Q: The target is a DUF433 domain-containing protein from Bacteroidota, possibly a single domain of it: MKSVILIQVMSNQLLTISPEVLGGTPVFFNTRVPVKNLFDYLKGGDSLKDFLTDFPSVSKEQALKVLSLAENILTINPANEAAA

The starting nanobody, numbered sequentially like the target, is: DVQLVESGGGLVQPGGSLRLSCAYSGSISSINAIDWYRQAPGKERELVAGIHIQRRGYADSTNYADSVKGRFTISRDSAKNTVYLQMNSLKPEDTAVYYCNAVLDLRGGYDDYWGQGTQVTVSS

The predicted pose of the binder on its target:
Amino acid sequence: MKSVILIQVMSNQLLTISPEVLGGTPVFFNTRVPVKNLFDYLKGGDSLKDFLTDFPSVSKEQALKVLSLAENILTINPANEAAA
Amino acid sequence: DVQLVESGGGLVQPGGSLRLSCAYSGSISSINAIDWYRQAPGKERELVAGIHIQRRGYADSTNYADSVKGRFTISRDSAKNTVYLQMNSLKPEDTAVYYCNAVLDLRGGYDDYWGQGTQVTVSS
Repeated sequence: MKSVILIQVMSNQLLTISPEVLGGTPVFFNTRVPVKNLFDYLKGGDSLKDFLTDFPSVSKEQALKVLSLAENILTINPANEAAA
Repeated sequence: DVQLVESGGGLVQPGGSLRLSCAYSGSISSINAIDWYRQAPGKERELVAGIHIQRRGYADSTNYADSVKGRFTISRDSAKNTVYLQMNSLKPEDTAVYYCNAVLDLRGGYDDYWGQGTQVTVSS
């Protein structure tokens, strides 16, 4: 049950979660930039472009993939999950 | 380049307190995180605490190893370019060389820099 999100994260190379990387803080894959930083920007009214300018190790593709994962999680129909 | 200088280590009795300092200088505008690691003899280096430095006035965030939660506090004084590790309720197992590490976010990747370390010894 709780492993489904982790499997999607690992199979898509979206995040790095390791105690050796910023204490296990989820970061964009192969970076040292916390995923939380993107959401701080967006919630604070700054753009994706502003984020990418400030954190040049993160590509636009990586940021969009993380946003797509969040969208997919939030739009999952619970009836479909139970039918699996 | 970034330079890191740790200070504040020493000998202390169990239950005592120390405050470590990590002063950072050089090309500091790209620093994304400052972390404290420790390494005891014969053991692997381990993360103790970290502070993730945000931009545009967003709040920094912190993390701690389970073994130090509630006893250690990491903080930053941006005016002094210094990160502190306040260590309370020290135990013999906290004995180690403590290192600070700076993580830089750069186009095409990241880099990190290490201080020379400061010895902390907790012994009766």

A: All structures and binding outcomes here are computed, not measured.

Q: The binder's Tyr58, in CDR2, rests against the target's Asp40, Tyr41, Gly44 and Asp46 and hydrogen-bonds to Asp46. Does Y58N give the target a stronger partner than the starting design?

A: No, a weaker one is predicted, with no reliable placement on the target. Asparagine is probably too short to cover the ring's patch.

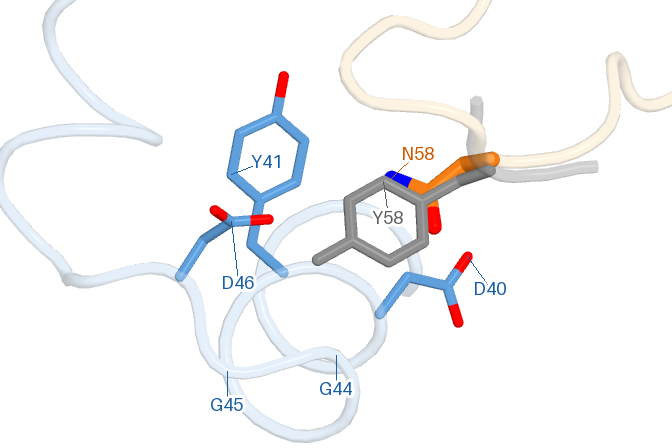
Y58N is shown near the target's Asp40, Tyr41 and Asp46, with the old side chain gray, the new one orange and target residues blue. Dashes in these pictures mark polar contacts in a single prediction; the text goes by what most predictions agree on, which may be fewer bonds.

Q: The binder's Asn32, in CDR1, hydrogen-bonds to the backbone of the target's Arg32. Is binding tighter or looser with N32H plus Y58Q, which replaces the ring beside the target's Tyr41?

A: Far looser in the prediction, with no dependable pose. Either replacement could be responsible.

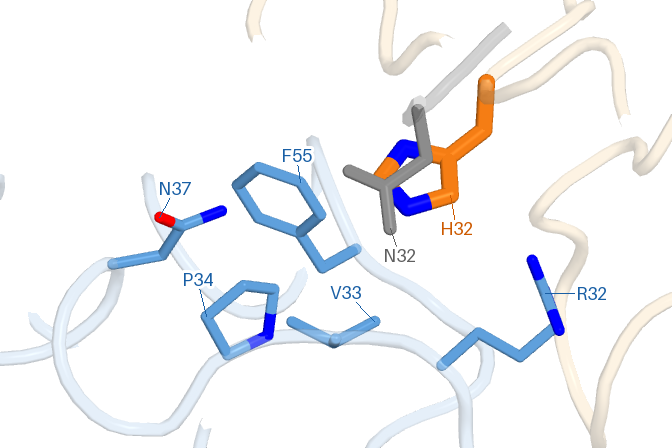
N32H is shown near the target's Arg32, Val33 and Pro34.

Q: Y58F keeps the ring but removes the hydroxyl that can bond to the target's Asp46. Does binding improve?

A: No, predicted binding declines sharply, and the pose is uncertain. This suggests that the hydroxyl matters.

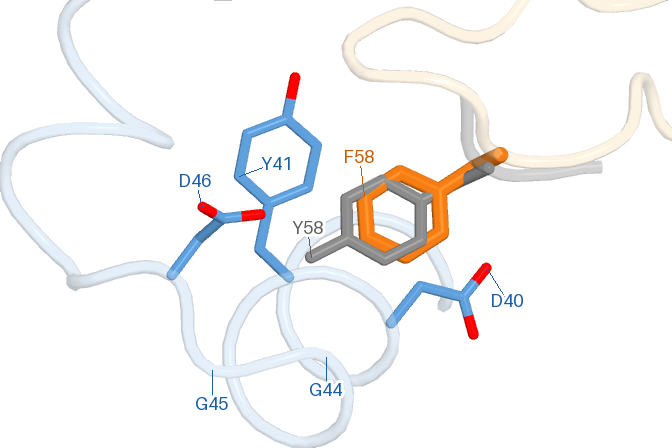
Y58F is shown near the target's Asp40, Tyr41 and Asp46.

Q: The binder's Arg55 touches the target's Phe55 and bonds to its Asp54 backbone, while Tyr110, in CDR3, leans on the target's Arg32. Is the R55K, Y110W mutant better, worse or the same?

A: Better, as modelled, so both replacements carry forward. Lys55 keeps arginine's contacts and also lies against Asp54, while Trp110 covers the target's Thr31 as well as Arg32. Tyr58 loses some contact with Asp46. The added packing may help, but neither replacement can be credited alone.

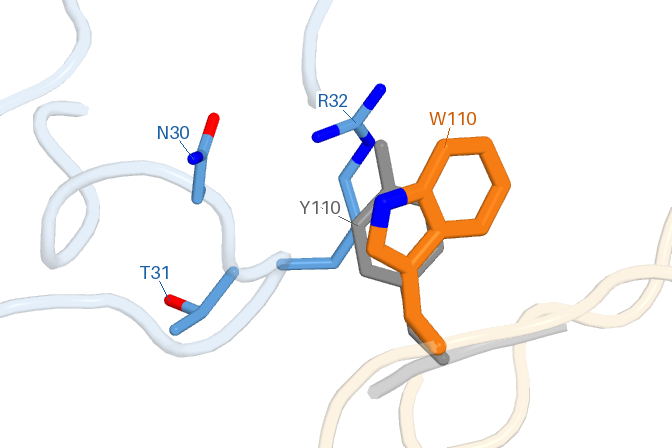
Y110W is shown near the target's Thr31 and Arg32.

Q: In this design, Tyr58 hydrogen-bonds to the target's Asp46 and Tyr41 backbone. Is binding lost with Y58F here?

A: Yes, predicted binding declines. Phenylalanine still touches the target's Asp40 and Tyr41 but makes neither bond, and the binder's Gln54 and Lys55 lose contacts. Tyrosine's polar bonds may steady the whole loop.

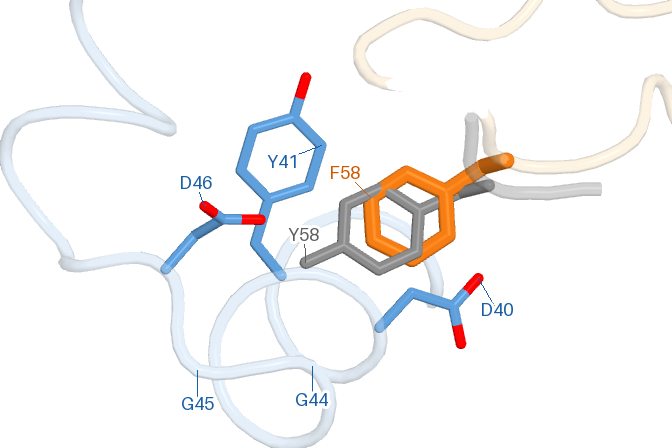
Y58F is shown beside the target's Tyr41, Gly44 and Asp46.

Q: Trp110 covers the target's Thr31 and Arg32. Does W110Q make a stronger partner than the best design so far?

A: No, a weaker one is expected. Glutamine touches only Thr31, probably because it lacks a broad aromatic face to lay against arginine.

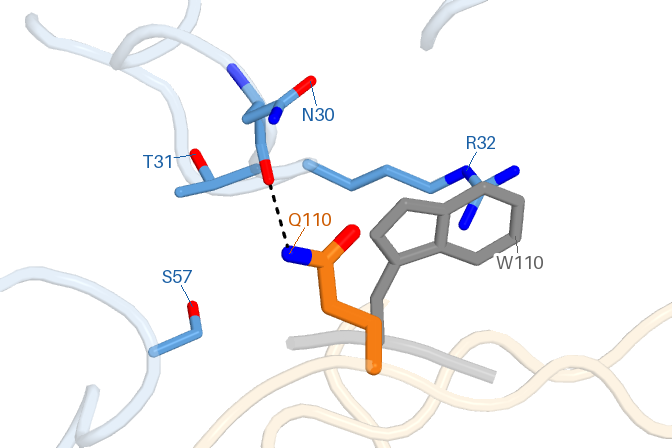
W110Q is shown near the target's Thr31 and Arg32.

Q: The binder's Asp105, in CDR3, contacts the target's Phe55 and Ser57, bonding to the serine's side chain and backbone. Tighter or looser after D105E?

A: Looser, by prediction. Glutamate keeps those contacts and adds the target's Pro56, which also gains a backbone bond from the binder's Gly108. The contacts do not explain the decline.

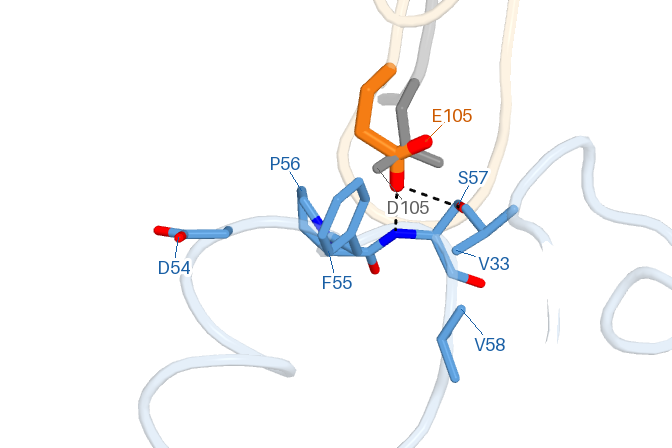
D105E is shown near the target's Phe55, Pro56 and Ser57.

Q: The binder's Arg56, in CDR2, lies against the target's Tyr41 and forms salt bridges with Asp46, Asp50 and Asp54. Does R56M improve binding?

A: No, computed binding declines. Methionine retains only the Tyr41 contact. A new bond from the binder's Asn63 to the target's Leu22 backbone apparently cannot offset losing the positive charge in this acidic cluster.

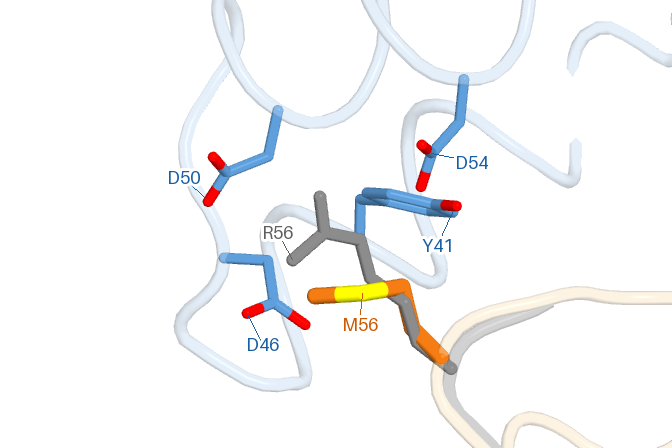
R56M is shown among the target's Tyr41, Asp46, Asp50 and Asp54.

Q: Asn32 bonds to the target's Arg32 backbone, and Lys55 sits against the target's Asp54 and Phe55. How does N32Y with K55R compare with the best design so far?

A: It is predicted to be much worse, with no trustworthy pose. The starting design docks with Arg55, so the bulky Tyr32 is the likelier cause, though it is not tested alone.

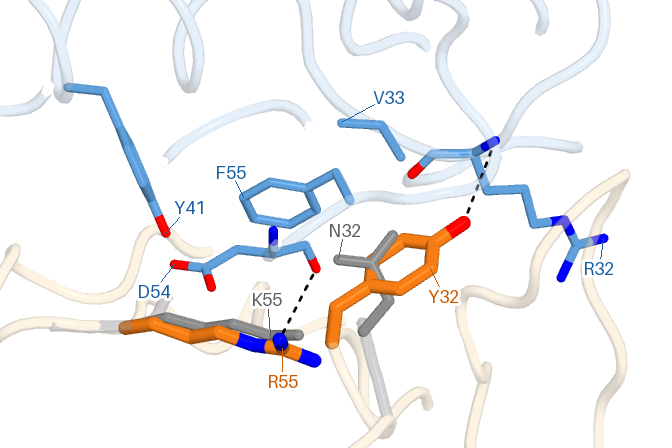
N32Y and K55R are shown near the target's Arg32, Asp54 and Phe55.

Q: Is binding lost with R56K and D105H, which replace the arginine among the target's aspartates and the aspartate bonded to its Ser57?

A: Yes, predicted binding falls steeply, and no convincing complex emerges. Lysine may bridge the acids less well, or histidine may fit poorly at Ser57, but the effects cannot be separated.

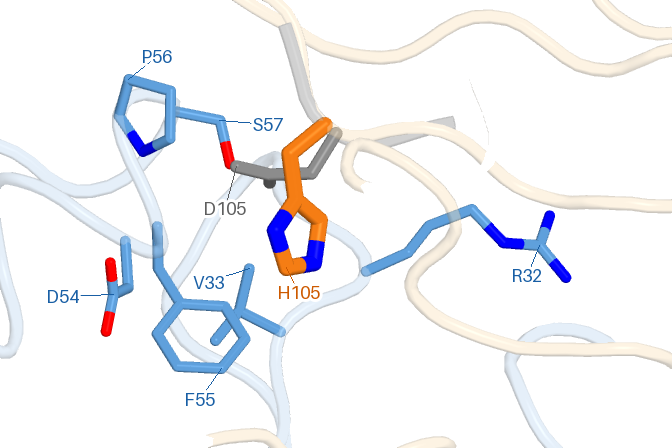
D105H is shown near the target's Phe55, Pro56 and Ser57.

Q: The binder's Asp35, in CDR1, only grazes the target's Leu22. Does D35Q give a stronger partner?

A: Yes, a stronger one is predicted, and Gln35 is kept. It settles against Leu22, although the binder's Gln54 and Lys55 shed some contacts. A longer, uncharged side chain plausibly suits that hydrophobic neighbor better.

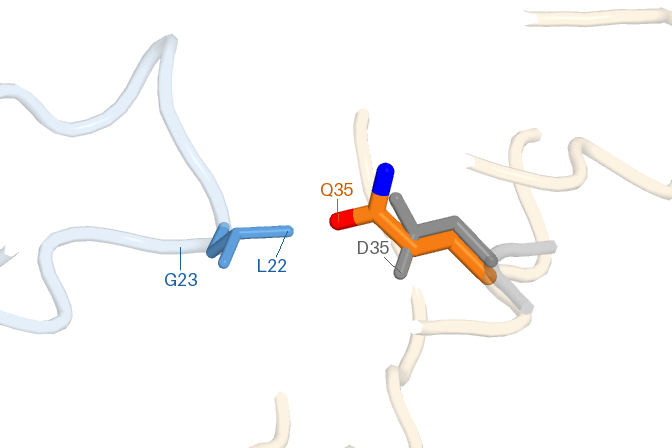
D35Q is shown near the target's Leu22 and Gly23.

Q: Tyr58 still spans the target's Asp40, Tyr41, Gly44 and Asp46. Tighter or looser after Y58H?

A: Looser, as computed. Histidine bonds to Asp46 but packs only against Tyr41, and the binder's Arg56 loses its Asp46 salt bridge while gaining contact with Asp54. A smaller ring seems unable to fill the site.

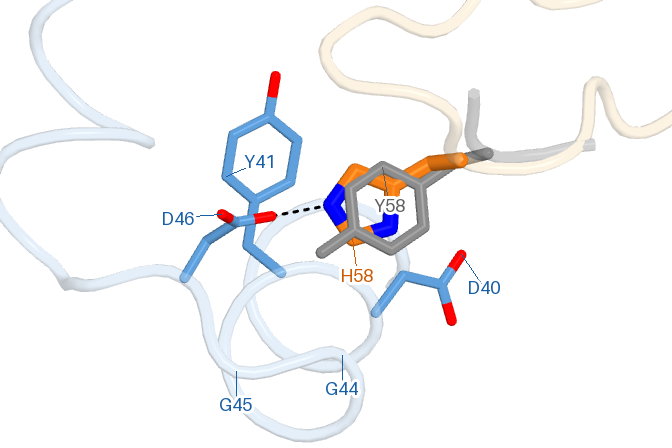
Y58H is shown near the target's Asp40, Tyr41 and Asp46.

Q: The binder's Val103, in CDR3, rests on the target's Arg32. Does V103D improve on the best design so far?

A: No, predicted binding drops greatly. Aspartate forms a salt bridge with Arg32 and touches the target's Leu22, but the binder's Leu106 loses a backbone bond to the target's Ser57. Burying a charge here may cost more than the bridge repays.

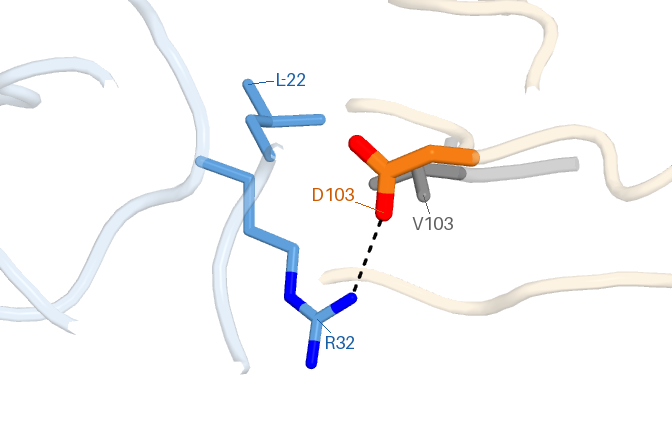
V103D is shown near the target's Leu22 and Arg32.

Q: The binder's Ala33, in CDR1, just brushes the target's Leu22. Is A33D better, worse or the same?

A: Better in the prediction, and it carries forward. Asp33 contacts Leu22 and forms a salt bridge with the target's Arg32. The binder's Gln35 trades Leu22 for a bond to Arg32, while its His52 leaves the target's Thr25 and bonds to Asn37. An acid here seems to engage the arginine without sacrificing Val103's packing.

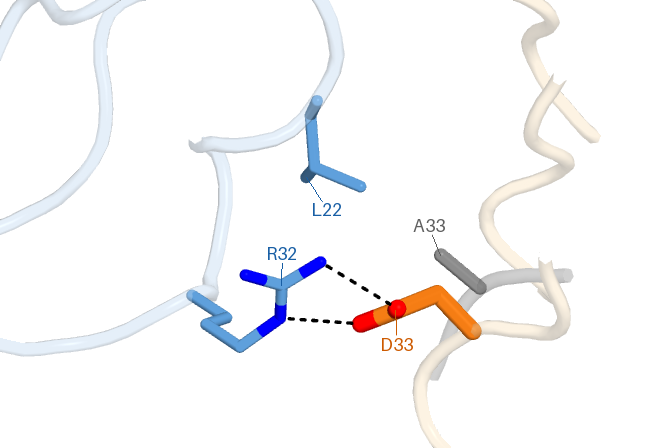
A33D is shown near the target's Leu22 and Arg32.

Q: Lys55 touches the target's Asp54 and Phe55 and bonds to the Asp54 backbone. Is binding lost with K55F?

A: Yes, a large loss is predicted. The ring touches both residues but cannot donate the hydrogen bond, and the binder's Asn32 and Gln54 lose contacts too. The site probably wants a flexible, positive donor.

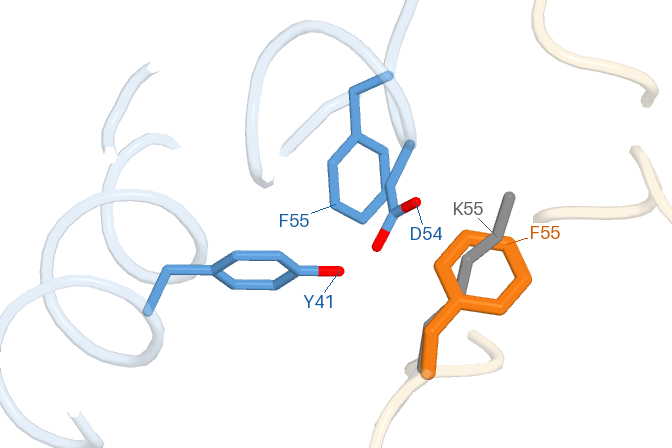
K55F is shown near the target's Tyr41, Asp54 and Phe55.

Q: Tyr58 now bonds to the target's Asp46 and Asp40 backbone while covering Tyr41 and Gly44. Does Y58T make a stronger partner?

A: No, a far weaker one is modelled. Threonine scarcely reaches Asp40, the binder's Gln54 loses contacts, and its Arg56 loses the Asp50 salt bridge. A hydroxyl seems of little use without the ring's reach.

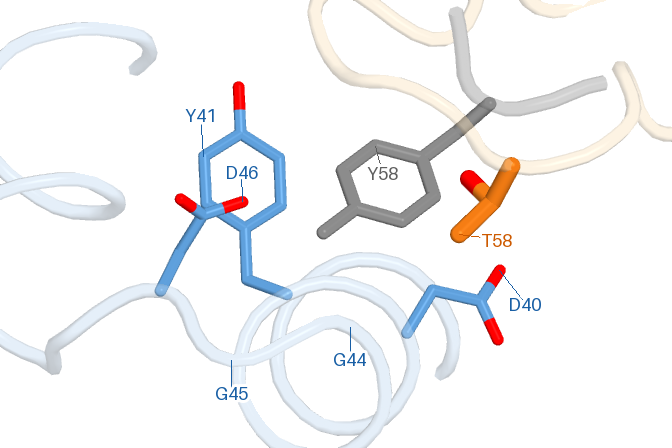
Y58T is shown near the target's Asp40, Tyr41 and Asp46.

Q: Tighter or looser with D33E and Y58L, replacing the acid paired with the target's Arg32 and the ring bonded to its Asp46?

A: Much looser, by prediction. Glu33 keeps the salt bridge and Leu22 contact, whereas Leu58 touches only the target's Asp40 and Tyr41, without hydrogen bonds. The binder's Asn32 and Gln54 also lose bonds. Earlier mutants point toward Y58L, though D33E may contribute.

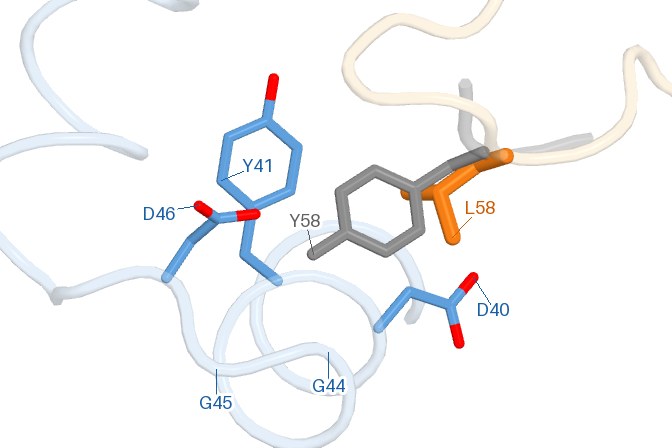
Y58L is shown near the target's Asp40, Tyr41 and Asp46.

Q: Arg56 still bridges the target's Asp46, Asp50 and Asp54 beside Tyr41. Does R56Y improve binding?

A: No, expected binding declines sharply. Like methionine, tyrosine keeps only the Tyr41 contact, again suggesting that packing cannot substitute for charge here.

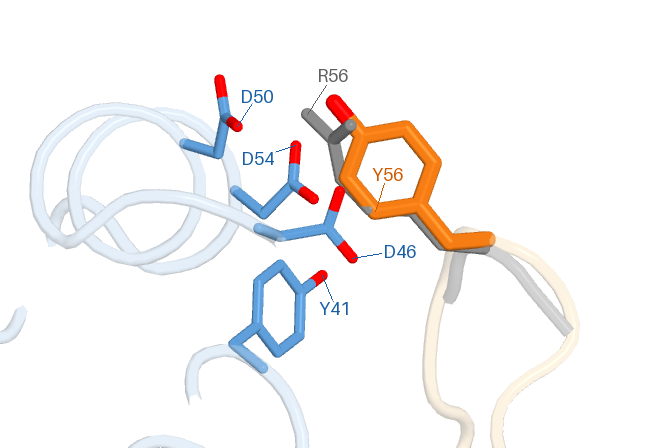
R56Y is shown among the target's Tyr41, Asp46, Asp50 and Asp54.

Q: Which design is best overall?

A: The one combining A33D, D35Q, R55K and Y110W. It is predicted to bind far better than the starting design, with a confidently modelled interface. Its sequence is: DVQLVESGGGLVQPGGSLRLSCAYSGSISSINDIQWYRQAPGKERELVAGIHIQKRGYADSTNYADSVKGRFTISRDSAKNTVYLQMNSLKPEDTAVYYCNAVLDLRGGWDDYWGQGTQVTVSS

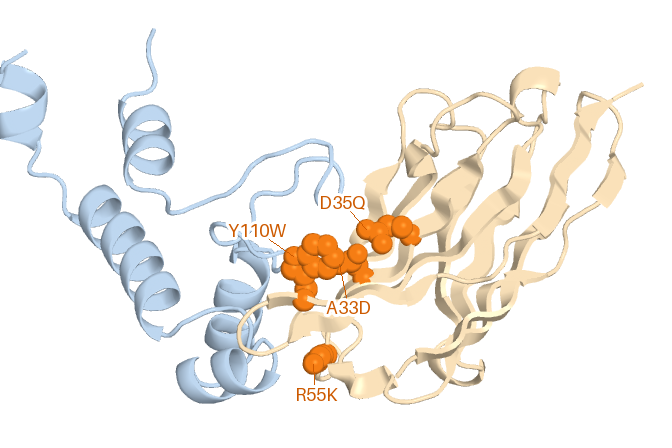
The final complex shows the target in pale blue and the binder in pale orange, with side chains that differ from the start as orange spheres.

Q: What does this target want from a binder?

A: In CDR2, the predictions favor Arg56 among the target's aspartates, a positive donor such as Lys55 at its Asp54 backbone, and Tyr58 supplying both ring and hydroxyl between its Asp40 and Asp46. The binder's His52 and Gln54, never varied, add bonds to the target's Asn37.

Around the target's Arg32, they favor an acid at binder position 33, a neutral amide at 35 and nonpolar Val103, with Asn32 bonding to the backbone. The short Asp105 suits the target's Ser57. Tryptophan beats glutamine at binder position 110, though it is not among the final modelled contacts.

The predictions argue against replacing Tyr58, removing the charge at 56, or placing phenylalanine at 55 or aspartate at 103. An extra contact or salt bridge alone does not ensure better predicted binding.